A tyrosine on a loop, with a ring to pack against and a hydroxyl for hydrogen bonding, stood out in the binding site on YceD, the large ribosomal RNA subunit accumulation protein of a Candidatus Anoxychlamydiales bacterium. The binder was a helical protein of 75 residues. All structures were predicted, and the binding outcomes were computed from them rather than measured.

Target sequence: MENNLHIFIDRLKDNKEEIILDTLASKDLDIKNEKELIFRSPIELEAKAYRVSEELIINVNLKFRVSIPCKICNKLIEKDIEVKNLYIIESLENIKTFYDLKDEIKNLCFLQIPSYVECLDSCPSRQNIKNYFKEQKKENFPFSDLKE

Starting binder: GLEEVKEMLLEYAEMDFAEEFADGRLSGMSIEELEEFIDQLQEIIDYDKNELFVILAKIKKNITKMKLYKRRGMQ

In silico complex, binder last:
Amino acid sequence: MENNLHIFIDRLKDNKEEIILDTLASKDLDIKNEKELIFRSPIELEAKAYRVSEELIINVNLKFRVSIPCKICNKLIEKDIEVKNLYIIESLENIKTFYDLKDEIKNLCFLQIPSYVECLDSCPSRQNIKNYFKEQKKENFPFSDLKE
Amino acid sequence: GLEEVKEMLLEYAEMDFAEEFADGRLSGMSIEELEEFIDQLQEIIDYDKNELFVILAKIKKNITKMKLYKRRGMQ
């Protein structure tokens, strides 16, 4: 059965809550792997939707694994990403029958991926590069030589 | 030009400034500008004789690629 990421608004009346539990392949969210950003697991989704006044509120929990490059040496590192209590808030004025959760879940996944990581907590290449940089910066530190 | 890229590399030379580089300097760039910037960094990596600039360009390229990949994913 295809999993449906639609939240039907008529099911939310009288303080009812709708729950979506799903395990999504990355392609189910139209996610295409990059050369060095790779989804390594399905995306585990728990979404709880309810209505407050004129707003649709969706609480989202996500869990998935990606490979991304070390910022120092560029080796691919696997990262487990688990995030709880993310919120999507939409105005009900623009929603007739249902809200399609697909694009927002995709965006939340990418938002949670770290922009930079380092292998082994501290990449072995870091200290050699840092020492090399410190020596170069010391010779080219223009603080007292700022003209003008 | 590449001289301006090198000046920027020195400005963001400390490796612990990755967040400021990614969220500050790169935040206003389009996908196409990020792609061009990666090409400029690659030119420094391939041809510059100064090892400091090659090292800085490699690190900044890695950070810039992640920015590009995330932005494409959210497109």

Each candidate was made from the baseline, the best design so far, and compared with it. All changes were to the binder.

The first candidate, A18E/N62Q/Y69I, was a much poorer predicted binder. In the fourth helix, N62 had hydrogen-bonded to the backbone of target K71, while Y69 lay against target E34, E36 and L37 and hydrogen-bonded to E36. Isoleucine offers neither ring nor hydroxyl, but no reliable pose emerged, and the effect could not be separated from those of N62Q and the loop change A18E.

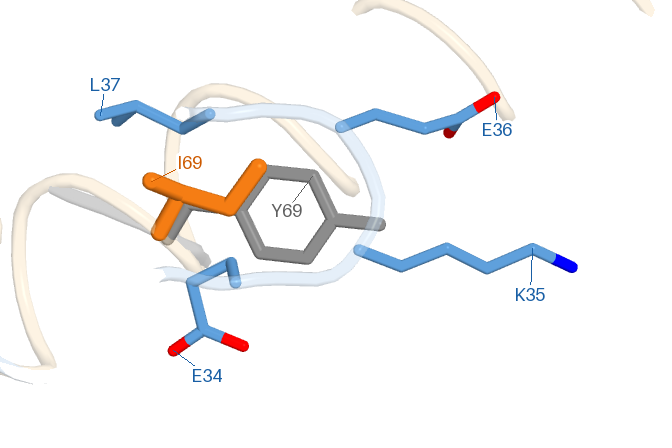
Y69I laid onto the baseline pose near target E34, E36 and L37, with the old side chain gray, the new one orange and target residues blue. Each close-up shows one of several predicted models, with close polar atoms joined by dashes; the text goes by what most predictions agree on, which may be fewer bonds.

E14D/M66I/K70H was far less likely to bind, by the model. E14, in the first helix, had formed a salt bridge with target K137. In the fourth, M66 had touched target I68 and P69, and K70 had hydrogen-bonded to S115 and the I113 backbone. The shorter aspartate and histidine may have fallen short of their partners, though the pose was too uncertain to tell.

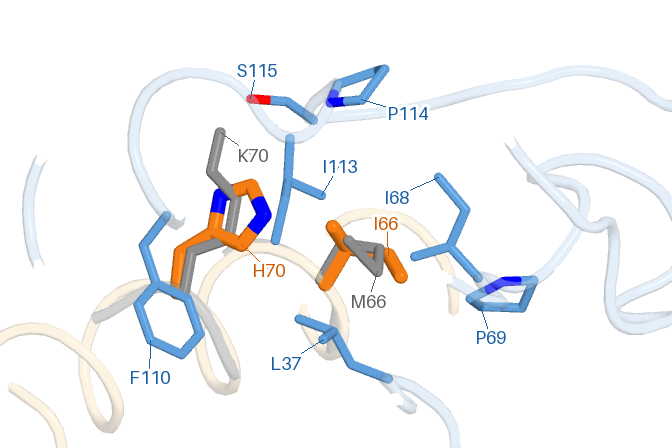
K70H and M66I laid onto the baseline pose near target I68, P69, I113 and S115.

E14Q/Y69T/K70T was predicted to bind much more weakly, again without a dependable pose. Glutamine removed the charge facing target K137, and the small threonines probably could not span the distances that Y69 and K70 had.

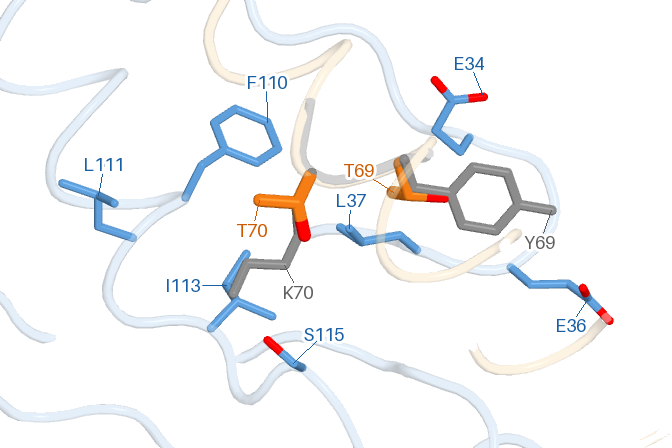
Y69T and K70T laid onto the baseline pose near target E36, L37, I113 and S115.

M66I alone gave a better predicted binder and became the baseline. Isoleucine kept the contact with target P69 and exchanged I68 for S115. Binder I59 and I63 gained contacts with target I129 and K71, respectively, although Y69 lost its hydrogen bond. The compact, branched side chain may have seated the helix better than flexible methionine.

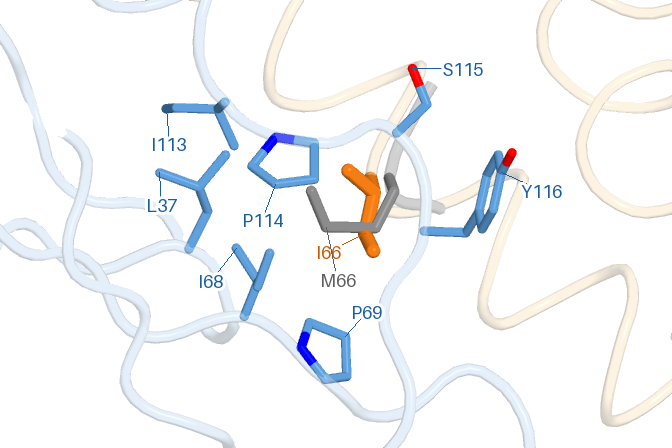
M66I among target I68, P69 and S115.

With M15S/F53N/I66M, predicted binding was far weaker, and no pose could be trusted. M15, in the first helix, had rested against target I72, R126, I129 and K130, a surface serine could hardly cover. The candidate also undid the favorable change at 66 and replaced F53, which had no stable target contact, so the cause was unresolved.

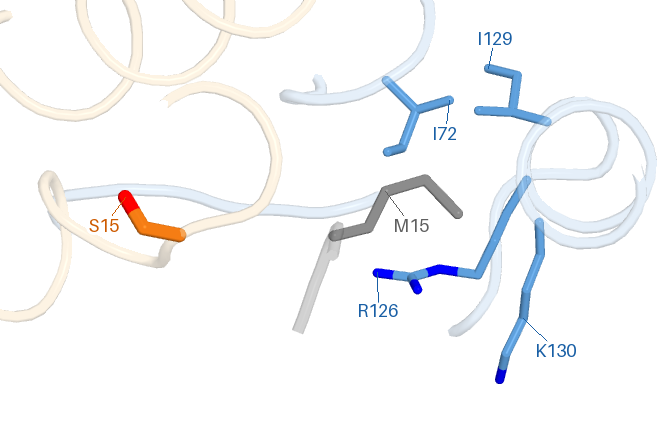
M15S laid onto the baseline pose near target I72, R126, I129 and K130.

E19D/G28E/E51M was more likely to bind, by the model, and all three changes were carried forward. In the second helix, D19 touched target Y116 as glutamate had, and added a salt bridge to K71. M51 only grazed target Y132, and loop position 28 remained without a lasting contact. The pose shifted, bringing binder L10 onto target F133 and D16 to K130, while M15 left I72 and R126. The new charge pairs plausibly helped, but no one change could be credited.

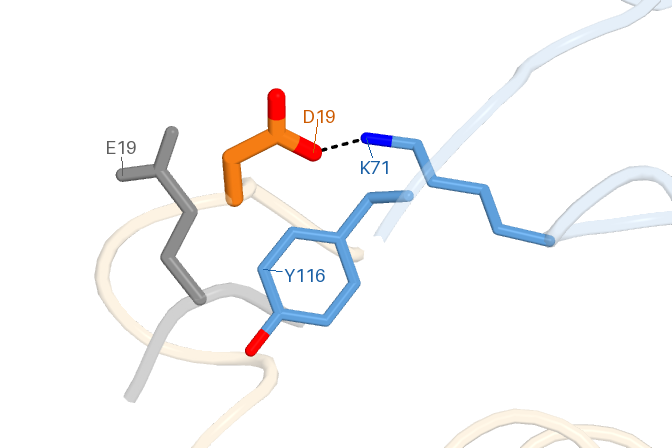
E19D beside target K71 and Y116.

R72Y made a far poorer predicted binder, with no reliable pose. Near the end of the fourth helix, R72 had no persistent contact in this baseline, so the contacts did not explain the result. It had paired with target E34 in the starting design, and its charge may still have suited that acidic neighborhood.

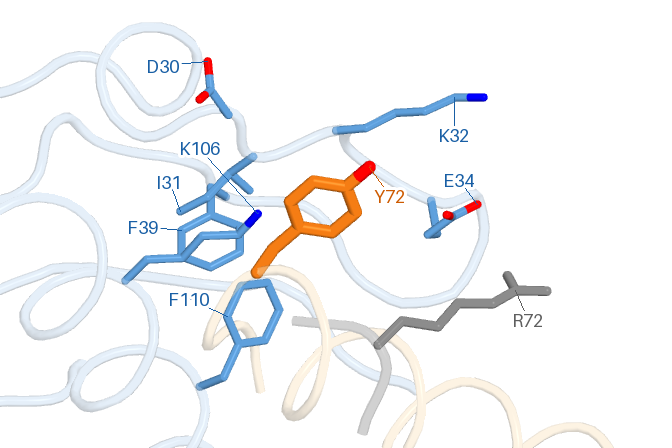
R72Y laid onto the baseline pose near target D30, E34 and F110.

I55E/K60V/K61R was predicted to bind more tightly and became the baseline. None of the new side chains, all in the fourth helix, held a target contact, and position 55 gave up its packing against target I129 and Y132. Elsewhere, binder F17 gained contact with target R126, and I59 with I72, suggesting an indirect benefit.

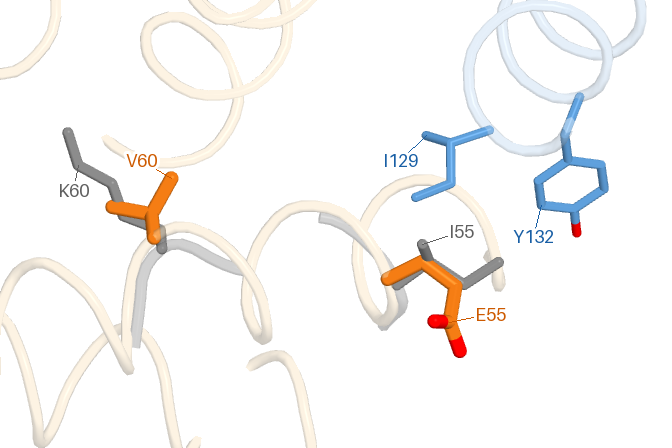
I55E and K60V, shown with target I129 and Y132.

By the model, M15A/A18G/D23L was much less likely to bind. Positions 15 and 18 had no consistent contacts before or after. D23, in the second helix, had packed against target Y116 and made both backbone and side-chain hydrogen bonds with it, whereas leucine merely brushed it. That was the most visible loss.

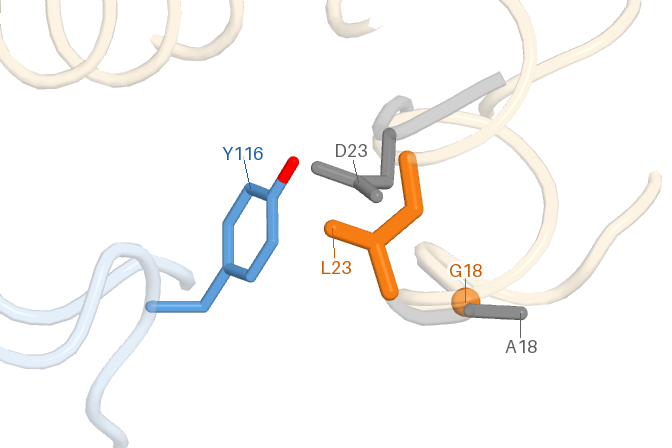
D23L and A18G, shown with target Y116.

F17E was a poorer predicted binder. From its loop, F17 had packed against target I72, R126 and I129 and made a backbone hydrogen bond with K71. Glutamate kept none of this, and in the shifted pose binder D16 lost its bonds to target R126. Despite the positive charges nearby, this patch seemed to need a hydrophobic side chain.

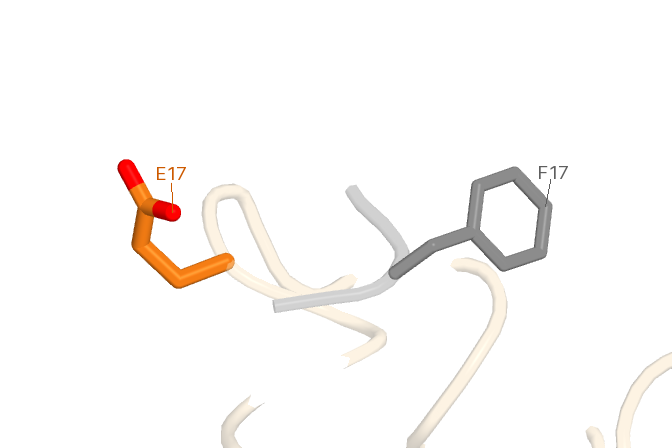
F17E with the old binder laid onto the new pose, where no target residue was close enough to draw.

On its own, D23L was predicted to bind far more weakly. Leucine again scarcely reached target Y116, and neighboring binder A22 lost contact with it too. This change was therefore sufficient for a large setback, probably because a hydrocarbon side chain cannot accept hydrogen bonds as aspartate does.

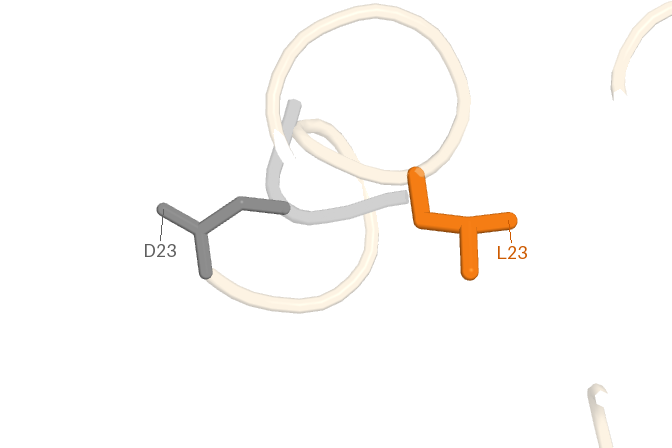
D23L with the old binder laid onto the new pose, with no target residue near enough to show.

D16S/I59L/K67R was about as likely to bind, by the model, and was not adopted. Loop residue S16 kept the backbone hydrogen bond with target R126 but lost the salt bridges to R126 and K130. L59 still touched target I72, and R67 hydrogen-bonded to Y116, where lysine had packed against S115 and Y116. Either the salt bridges mattered little or gains offset their loss.

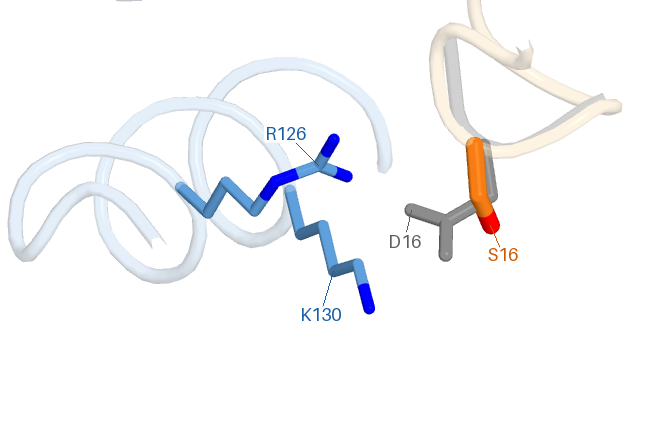
D16S beside target R126 and K130.

L52M/N62S/M74L proved a much poorer predicted binder. In the fourth helix, M52 retained target Y132 and F133 but lost Q136. S62 kept asparagine's contacts with target P69 and N74, and L74 kept methionine's with N107, F110 and L111. Binder E14 also left target F133, but such modest differences did not account for so large a drop.

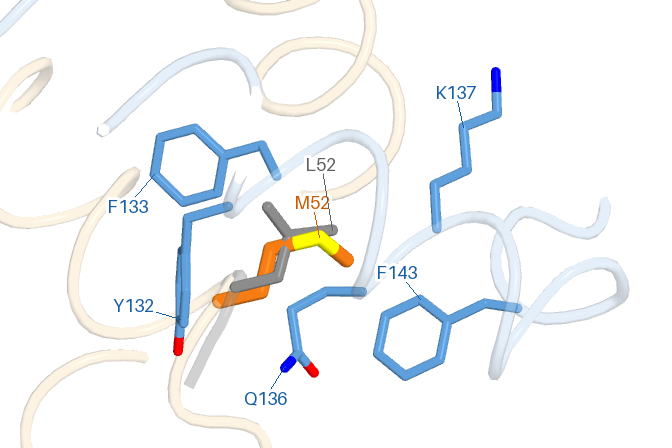
L52M near target Y132, F133 and Q136.

For E7Q/D19E/Y69K, the model made binding far less likely and found no convincing pose. E7 had no regular target contact, but the other changes replaced the aspartate paired with target K71 and the ring lying on E34, E36 and L37. A positive charge at 69, though it faced glutamates, did not rescue this combination.

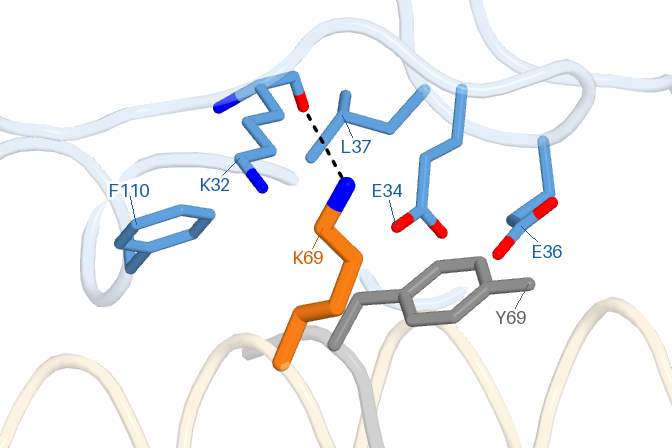
Y69K near target E34, E36 and L37.

L26F/K65R/I66M was predicted to bind more weakly. F26, in the second helix, lost leucine's faint contact with target Y116. R65 kept the salt bridge to target E36 but not lysine's packing, and M66 traded E36 for L37. Binder N62 and Y69 lost their hydrogen bonds to target N74 and E36, respectively. The result fitted a preference for isoleucine at 66 without isolating it.

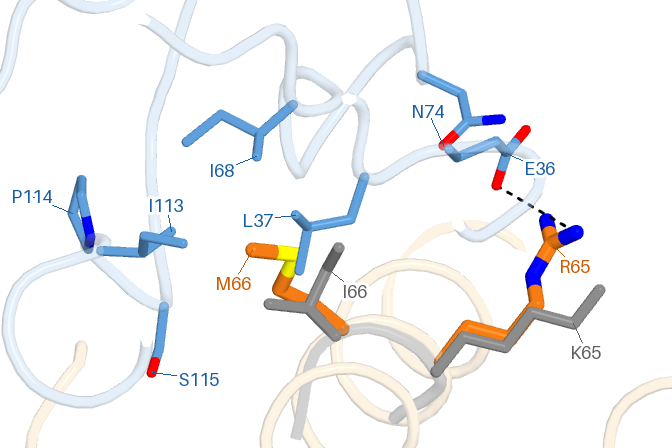
I66M and K65R near target E36, L37, I68 and S115.

F17Y/M51A/K70Q yielded a far poorer predicted binder. Y17 still touched target I72 but left R126 and I129, perhaps because its hydroxyl fitted badly there. A51 hardly reached target Y132, which methionine had packed against. Q70 kept the hydrogen bonds to target I113 and S115 and added one to the F110 backbone, but lacked lysine's charge and its packing on I113. Any of these could have contributed.

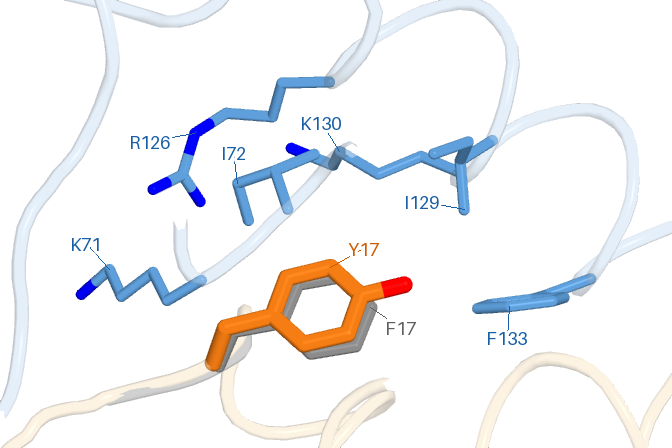
F17Y among target K71, I72, R126 and I129.

K67E was less likely to bind, by the model. Lysine had reached from the fourth helix across target S115 and Y116, whereas glutamate only skimmed S115. Since arginine had been tolerated in combination, a long, positive side chain appeared to suit this loop.

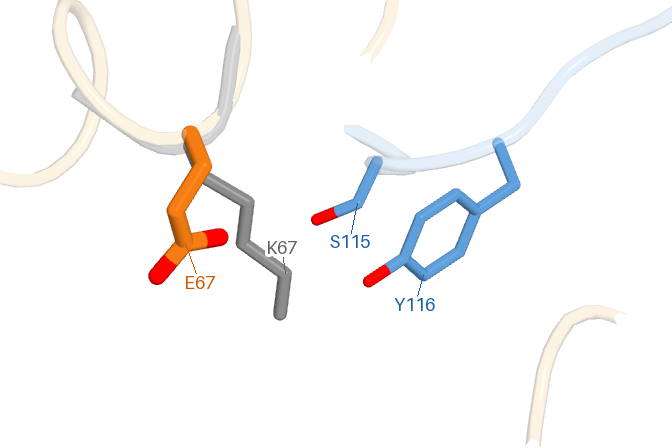
K67E beside target S115 and Y116.

The best design thus carried E19D/G28E/E51M/I55E/K60V/K61R/M66I. It was a far better predicted binder than the start, with a confidently modelled interface.

Final binder: GLEEVKEMLLEYAEMDFADEFADGRLSEMSIEELEEFIDQLQEIIDYDKNMLFVELAKIVRNITKIKLYKRRGMQ

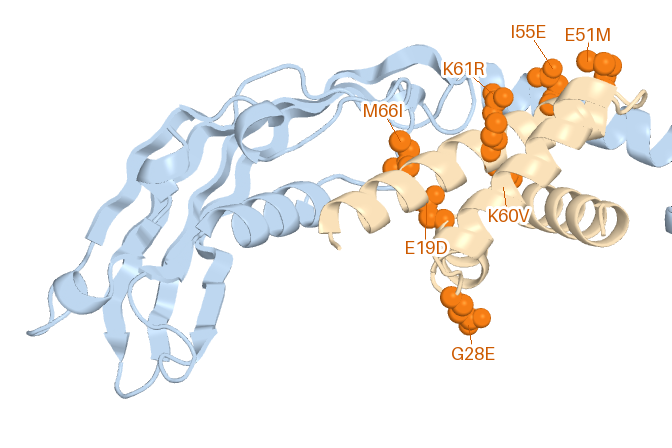
The final complex, with the target pale blue, the binder pale orange and side chains that differ from the start as orange spheres.

For this target, the predictions favored, on the evidence of single changes, binder D23 hydrogen-bonding to target Y116, F17 covering I72, R126 and I129, branched I66 near S115, and long, positive K67 along S115 and Y116. They also favored arginine over tyrosine at 72, for unclear reasons.

Support was less direct for acidic binder residues at 14 and 19 facing target K137 and K71, aromatic Y69 over E34, E36 and L37, and K70 at I113 and S115. The favored design also set hydrophobic M51 and L52 against target Y132, and M74 against F110 and L111. The clearest things to avoid were a hydrophobic replacement for D23, acidic side chains at 17 or 67, and tyrosine at 72, each of which was enough to weaken predicted binding.